# Mutating an antibody Fv against B9 domain-containing protein 1

The target is the C2 B9-type domain of Xenopus laevis B9 domain-containing protein 1: FLLNVSGQIESAEFPEFDDLYCKYSFVYGHDWAPTSGIEEGISQITSKSQGGKQTLVWNFPVEITFKSTNPYGWPQIVISVYGPDVFGNDVVRGYGAVHLPFTPGRHTRTIPMFVPESS

The starting Fv, numbered sequentially along each chain: VH: QVQLVQSGAEVKKPGSSVKVSCKASGGRFSKYITSWVRQAPGQGLEYLGWILLLIDNVKYNEKFKGRVTITADKSTSTAYMELSSLRSEDTAVYYCARQLPPFIEDIDDEAYWGQGTMVTVSS VL: DVVMTQSPLSLPVTLGQPASISCRSSQSLDDSNGNSGLYWFQQRPGQSPRRLIYKVSNRDSGVPDRFSGSGSGTDFTLKISRVEAEDVGVYYCMQLSMLSGTFGQGTKLEIK

Modelled complex:
């Protein structure tokens, strides 16, 4: 069977950071294979809007098709978020993953982000 | 099947450095955490750190901060651990290990360990 | 800085009897998705370690069903329902919650 996914990484909320970009990639079981589309992408840098909520907007497109004979190992999109540290180097600010939708139709998902511990 | 093949045994003098390699066979190298772990003779396991190319991140055990460097080369599916300023206490078998990161939901999650690399530090 | 504490450190067991190993972390291992990065490893004499249990309670392929893991937060347990001769070795818990990983001290399981 085929799983065709078309959508976007809309936005993120990171109260303590600005000037962020995201990277996406996919993880999937051994019986899954991509047949078309893009397996990885890196967004533009975005900044928080003035006067509004502290929302970082990317609207970064994602399109991919998978094939499989086995529903085990259902694909997950992995998103990692990066921004500058005090020295100007890009460091990871958060990451998370969620399964691609299991049912047809339009879906919106909020991915909780794990924040790397500073020590 | 995935196999982790480590570089051979090393004998080093105090104050020098050692770099151990860990070549993974099979695909999806960048999707897995590669951990470095050591075991001194007769002692338990001690974690050195990990690298995960999926999120472009590396973490080190604070005990070794400043002495350990972990890198990876996606094109050769090889991870490296370099330990500098060697002391006699660093004599151990050094292992690499591979598993899925904990934030990834259940997929074909299998764990593998390398055969170990004996590093002996003696004057 | 997560400290993993195992008890007991030495565990002599009669063949066919149950065994239980405790692992306690210095802070909660639960993540925001309800997962805990807590793993159990077995090291047989003269061998590399082998993972038995991932994410608290999931057995790796080829691990006998007499092994089970449970727990949450800071308290975790590995149980062997009926110890067999091949189970001799050292058992380690490990946390990997996207901090640098940490092992417990190990529990040496021996047959009486």
């Amino acid at each position: 069977f085929l799983l065709n996914v078309s959508g976007q990484i809309e936005s993120a909320e990171f109260p303590e950071f600005d000037d962020l970009y995201c990277k996406y990639s996919f993880v999937y079981g051994h019986d899954w294979a991509p047949t078309s589309g893009i397996e990885e992408g890196i967004s533009q840098i975005t900044s928080k809007s003035q006067g509004g909520k502290q929302t970082l907007v990317w609207n970064f497109p994602v399109e991919i098709t998978f094939k499989s004979t086995n529903p085990y190992g259902w694909p997950q999109i992995v998103i990692s978020v990066y921004g500058p540290d005090v020295f100007g180097n890009d460091v990871v600010r958060g990451y998370g993953a969620v399964h691609l939708p299991f049912t047809p139709g339009r879906h919106t998902r909020t991915i909780p982000m794990f924040v790397p511990e500073s020590s | 099947q995935v196999q982790l093949v480590q570089s051979g045994a090393e004998v080093k003098k105090p104050g020098s450095s050692v770099k151990v390699s860990c070549k993974a066979s099979g695909g999806r190298f960048s999707k897995y955490i590669t951990s470095w772990v050591r075991q001194a003779p007769g002692q338990g396991l001690e974690y050195l750190g990990w690298i995960l190319l999926l999120i472009d991140n590396v973490k080190y055990n604070e005990k070794f901060k400043g002495r350990v460097t972990i890198t990876a080369d996606k094109s050769t599916s090889t991870a490296y651990m370099e330990l500098s300023s060697l002391r006699s206490e660093d004599t151990a078998v050094y292992y690499c290990a591979r598993q899925l990161p904990p934030f990834i939901e259940d997929i074909d999650d299998e764990a593998y360990w390398g055969q170990g690399t004996m590093v002996t530090v003696s004057s | 800085d997560v400290v993993m504490t195992q008890s007991p450190l030495s565990l002599p067991v009669t063949l066919g009897q149950p065994a239980s190993i405790s692992c306690r972390s210095s802070q909660s291992l639960d993540d925001s998705n309800g997962n805990s990065g807590l793993y159990w490893f077995q090291q047989r004499p003269g061998q590399s370690p082998r993972r038995l249990i991932y994410k608290v309670s999931n057995r790796d392929s080829g691990v006998p069903d007499r092994f089970s893991g449970s727990g949450s937060g800071t308290d975790f347990t590995l149980k062997i329902s009926r110890v067999e001769a091949e189970d001799v070795g050292v058992y380690y818990c490990m946390q990997l919650s996207m901090l640098s990983g940490t092992f417990g001290q190990g529990t040496k399981l021996e047959i009486k």

All structures and outcomes here are computed predictions, with no affinity measurements behind them.

## The CDR-H2 and CDR-H3 loops

The first mutant, H:D56I with H:D108T, is predicted to be harmful (H: and L: mark the antibody's heavy and light chains; target residues have no prefix). In CDR-H2, H:D56 forms a salt bridge with K23 and a hydrogen bond with Y82, and isoleucine can make neither. In CDR-H3, threonine still rests against H30 but loses the aspartate's hydrogen bonds to it. Either loss could be responsible.

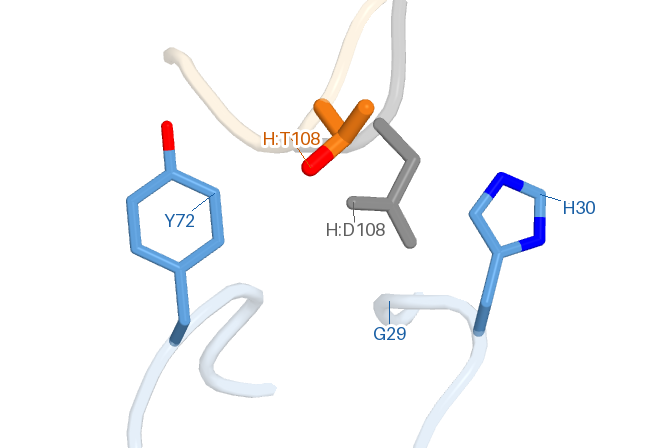
H:D108T beside G29, H30 and Y72, with the old side chain gray, the new one orange and target residues blue. Here and below, any dashes link polar atoms that lie close in one sampled model; the text goes by what most predictions agree on, which may be fewer bonds.

Pairing H:V58T with H:E105D is predicted to be harmless, though no improvement, so the starting design stays. H:58 makes no lasting target contact either way. The shorter H:D105 keeps its backbone hydrogen bond to Q76 but stops packing against Q76 and H99. Neighboring H:D106 picks up H99, which may compensate.

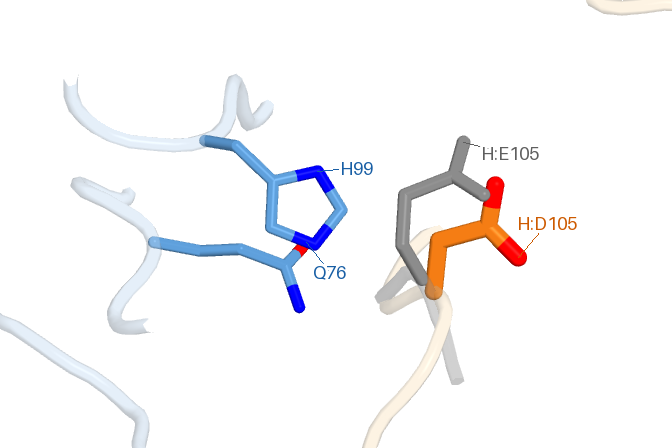
H:E105D with target residues Q76 and H99.

H:N57L plus H:E105I is predicted to be helpful. Where asparagine reaches only V92, leucine also meets Y95 and P116, a largely nonpolar patch that plausibly prefers a hydrocarbon to an amide. H:I105 retains the backbone bond to Q76 and the contact with H99. The effects are not separated, and both mutations carry forward in the best design so far.

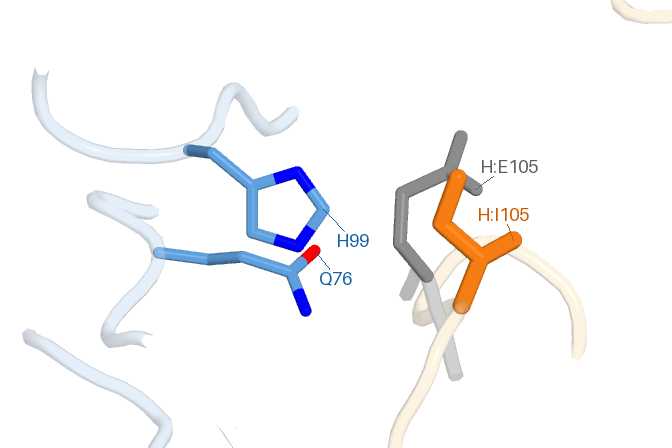
H:E105I next to Q76 and H99.

## Charged and polar contacts

Combining H:D56M, H:D108Q and L:L99K is predicted to be harmful. Methionine lies against Y82 but gives up the hydrogen bond to it and the salt bridge to K23. H:Q108 preserves the contacts its predecessor now makes with Y72, and L:K99 in CDR-L3 gains a salt bridge to E117. That leaves the loss of H:D56 as the likeliest cause.

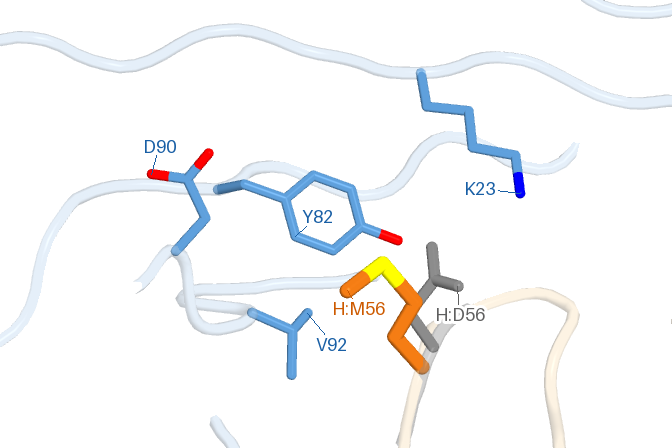
H:D56M among K23, Y82, D90 and V92.

In CDR-H1, H:R28Q and H:K31N together are predicted to be harmless, with no gain, and are not kept. Glutamine stays against Y28 without arginine's hydrogen bonds to the backbone of Y28 and G29. Asparagine preserves lysine's bond to the F26 backbone and also touches V27. Neither positive charge seems essential.

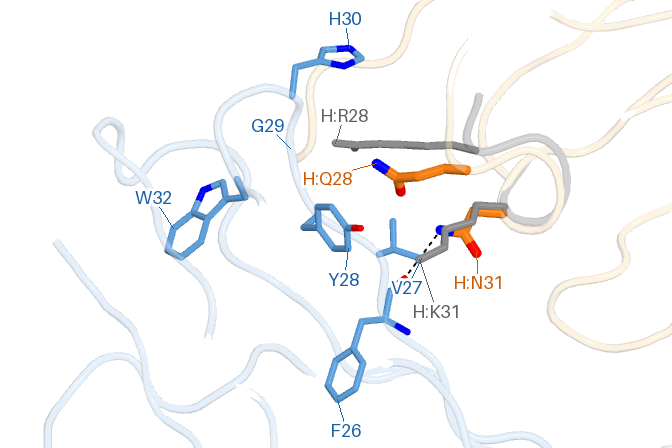
H:R28Q and H:K31N along the target stretch from F26 to H30.

The mutant carrying H:R28N, H:D56E and L:D31F is predicted to be very harmful. H:N28 only grazes Y28, while L:F31 contacts F114 as the aspartate does. H:E56 keeps the K23 salt bridge but loses Y82, suggesting that aspartate's length matters along with its charge, although the other mutations may share the blame.

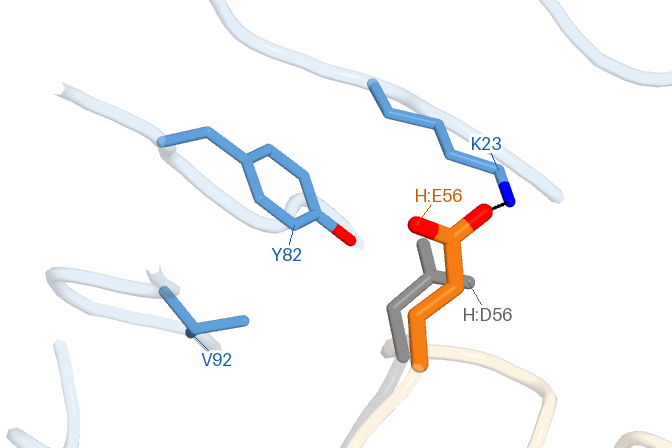
H:D56E near K23, Y82 and V92.

## The face of the target's strands

For H:L54Q with H:I107S, the predicted effect is harmful. Both original side chains cover V27, and H:I107 also lies against Y28 and G73. Glutamine keeps leucine's contact with V78 and adds hydrogen bonds to K23 and S25, but leaves V27; serine hardly reaches the target. The new polar contacts apparently cannot replace the nonpolar packing.

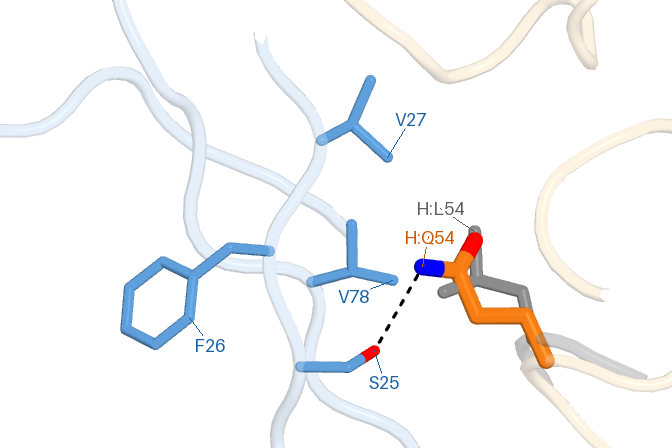
H:L54Q with S25, F26, V27 and V78.

Together, H:L53Q, H:I55Y and L:D31I are predicted to be very harmful. Beforehand, H:I55 sits against S80 and Y95, H:L53 only brushes K23, and L:D31 meets F114. Tyrosine may be too bulky at H:55, but the mutant cannot be placed reliably on the target, so its contacts are unknown.

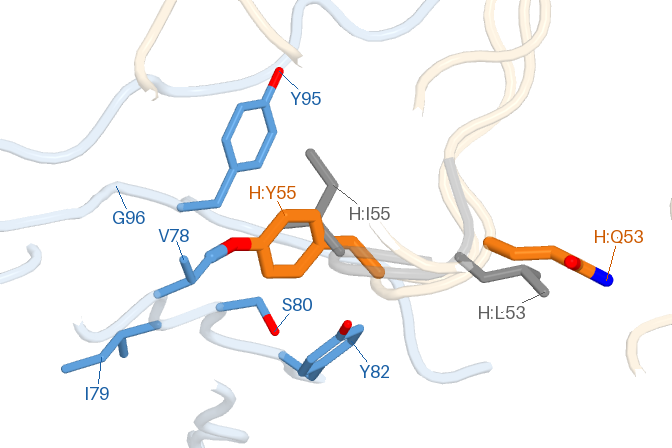
H:I55Y and H:L53Q, with target residues including S80, Y82 and Y95.

H:L53E with H:I55S is also predicted to be very harmful, again without a trustworthy model of the complex. Serine would offer S80 and Y95 much less nonpolar surface than isoleucine. However, this mutant and the previous one both make H:53 polar as well, so the damage cannot be assigned to H:55 alone.

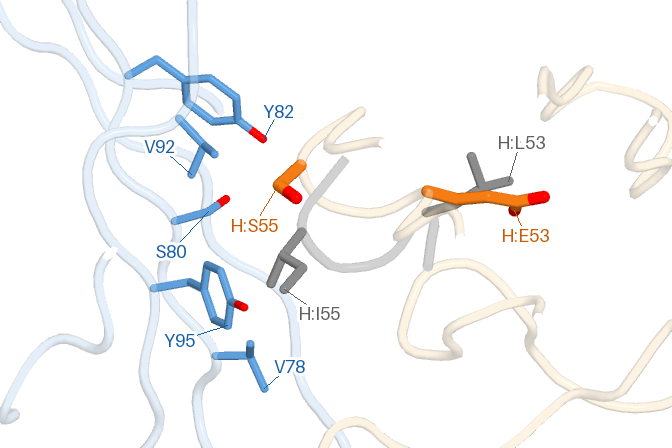
H:I55S and H:L53E, shown with V78, S80, Y82, V92 and Y95.

Introducing H:D56F, H:L57Y and H:F103Y is predicted to be severely harmful. The binding arrangement is too uncertain to read new contacts from. Phenylalanine cannot replace the salt bridge to K23, and the tyrosines may fit poorly where H:L57 meets V92, Y95 and P116 and where H:F103 meets V78, Y95, A97 and F114.

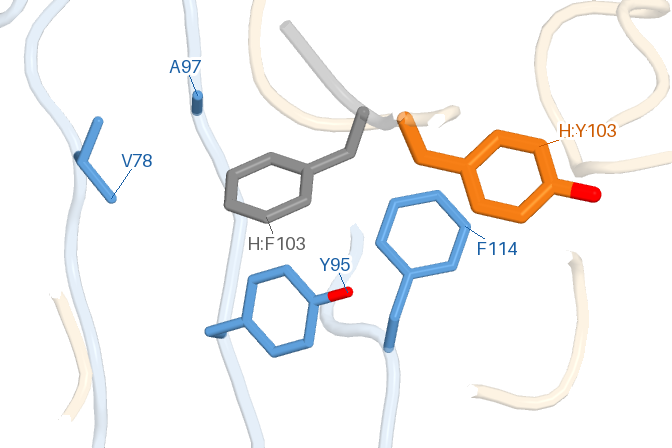
H:F103Y with V78, Y95, A97 and F114.

## The target loops around Y28, G73 and E117

The H:K59W and H:I107N mutant is predicted to be harmful. Tryptophan loses lysine's hydrogen bond to the E117 backbone and finds no stable substitute. Asparagine gives up isoleucine's packing against V27, Y28 and G73, much as serine does, hinting that this spot wants a nonpolar side chain.

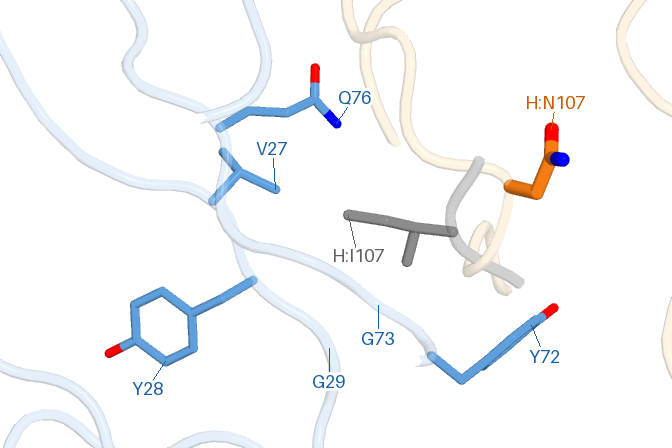
H:I107N with target residues including V27, Y28, Y72 and G73.

A harmful result is predicted for H:R28N, H:D106N and H:I107P together. H:N28 disengages from the target, and H:N106 leaves H99. Proline touches Y72 and G73 but misses V27 and Y28. Nonpolar character alone may therefore be insufficient at H:107, where reach or backbone shape could also count.

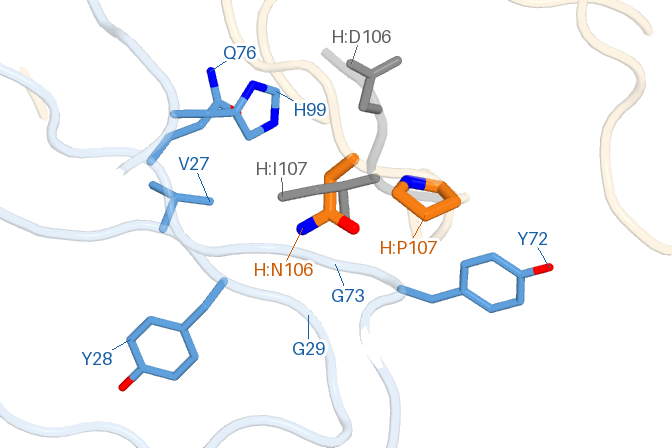
H:I107P and H:D106N, with target residues including V27, Y28, Y72, G73 and H99.

H:V58T, H:Q99F and L:L99R are jointly predicted to be slightly helpful, and all join the best design so far. Arginine keeps leucine's packing against E117 and adds a salt bridge, while neither heavy-chain position holds a target contact before or after. Charge pairing is the visible explanation, but it is not isolated, and the similar bridge from L:K99 does not rescue that earlier mutant.

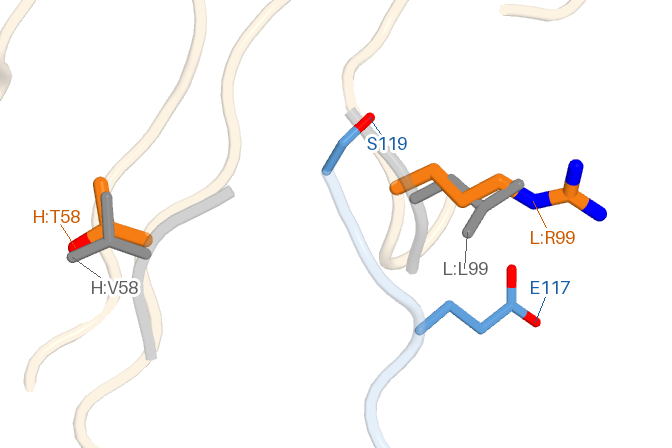
L:L99R and H:V58T, shown with E117 and S119.

## Behind the contact surface

The pair H:I33L and H:A111D is predicted to be mildly helpful and is carried forward too. These positions, in CDR-H1 and CDR-H3, have no persistent contact with the target in either form. Elsewhere H:D108 regains H30 and H:F103 loses F114, but the contacts do not explain the gain.

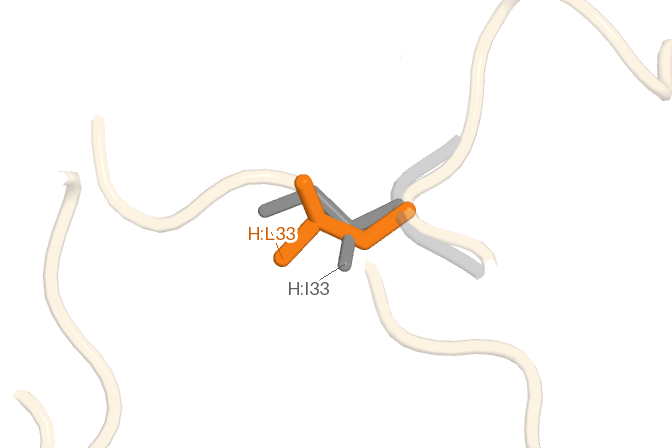
H:I33L, with no target residue close enough to draw.

## The patch around Y95 and its surroundings

Making H:K31V, H:F103W and L:R99N is predicted to be harmful. Tryptophan keeps phenylalanine's partners and adds F114, although H:L57 loses Y95. Valine trades the hydrogen bond to the F26 backbone for packing against V27, and asparagine replaces the E117 salt bridge with a hydrogen bond. These losses may outweigh anything the larger ring offers.

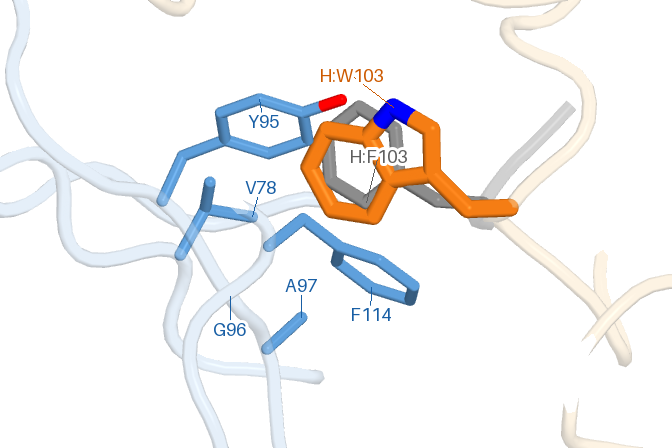
H:F103W among V78, Y95, G96, A97 and F114.

The reversions H:L57N and L:R99L are together predicted to be very harmful. Asparagine retreats to V92, leaving Y95 and P116, and leucine cannot pair with the charge of E117. This supports the value of H:L57 and L:R99 as a pair without showing how much each contributes.

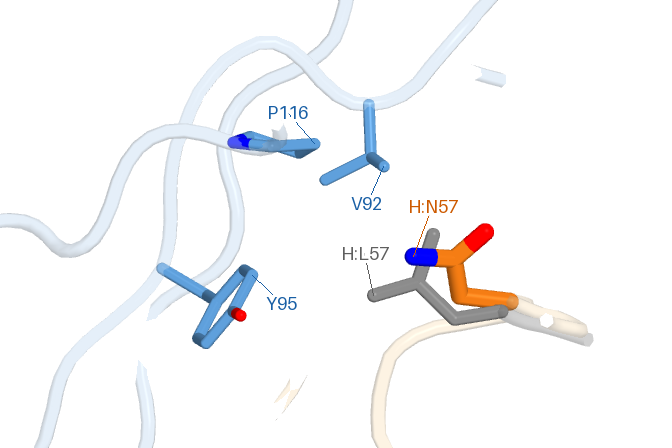
H:L57N beside V92, Y95 and P116.

## What this target wants from a binder

The best design overall carries H:I33L, H:N57L, H:V58T, H:Q99F, H:E105I, H:A111D and L:L99R. It is predicted to bind far better than the starting Fv, with a confidently modelled interface.

Its sequence: VH: QVQLVQSGAEVKKPGSSVKVSCKASGGRFSKYLTSWVRQAPGQGLEYLGWILLLIDLTKYNEKFKGRVTITADKSTSTAYMELSSLRSEDTAVYYCARFLPPFIIDIDDEDYWGQGTMVTVSS VL: DVVMTQSPLSLPVTLGQPASISCRSSQSLDDSNGNSGLYWFQQRPGQSPRRLIYKVSNRDSGVPDRFSGSGSGTDFTLKISRVEAEDVGVYYCMQLSMRSGTFGQGTKLEIK

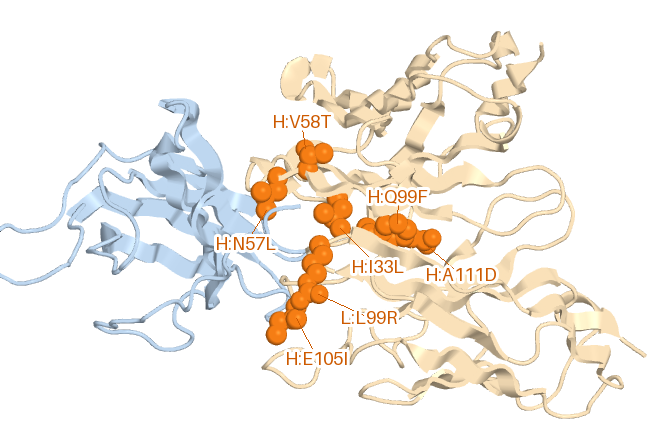
The final complex, with the target pale blue, the binder pale orange and side chains that differ from the start as orange spheres.

The predictions favor a nonpolar center: aliphatic H:L54, H:I55 and H:L57, with aromatic H:F103, covering V27, V78, V92 and Y95, and H:I107 reaching toward Y28 and G73. Around it they favor matched charges, with a short acid at H:56 that engages both K23 and Y82, and arginine at L:99 facing E117. H:105, which bonds through its backbone, is more tolerant, and CDR-H1 accepts glutamine at H:28 alongside asparagine at H:31.

They disfavor mutants that replace H:D56, put polar residues or proline at H:107, shorten H:28 to asparagine, or change H:L53 and H:I55 together. Because every mutant combines mutations, these preferences for individual positions remain inferences.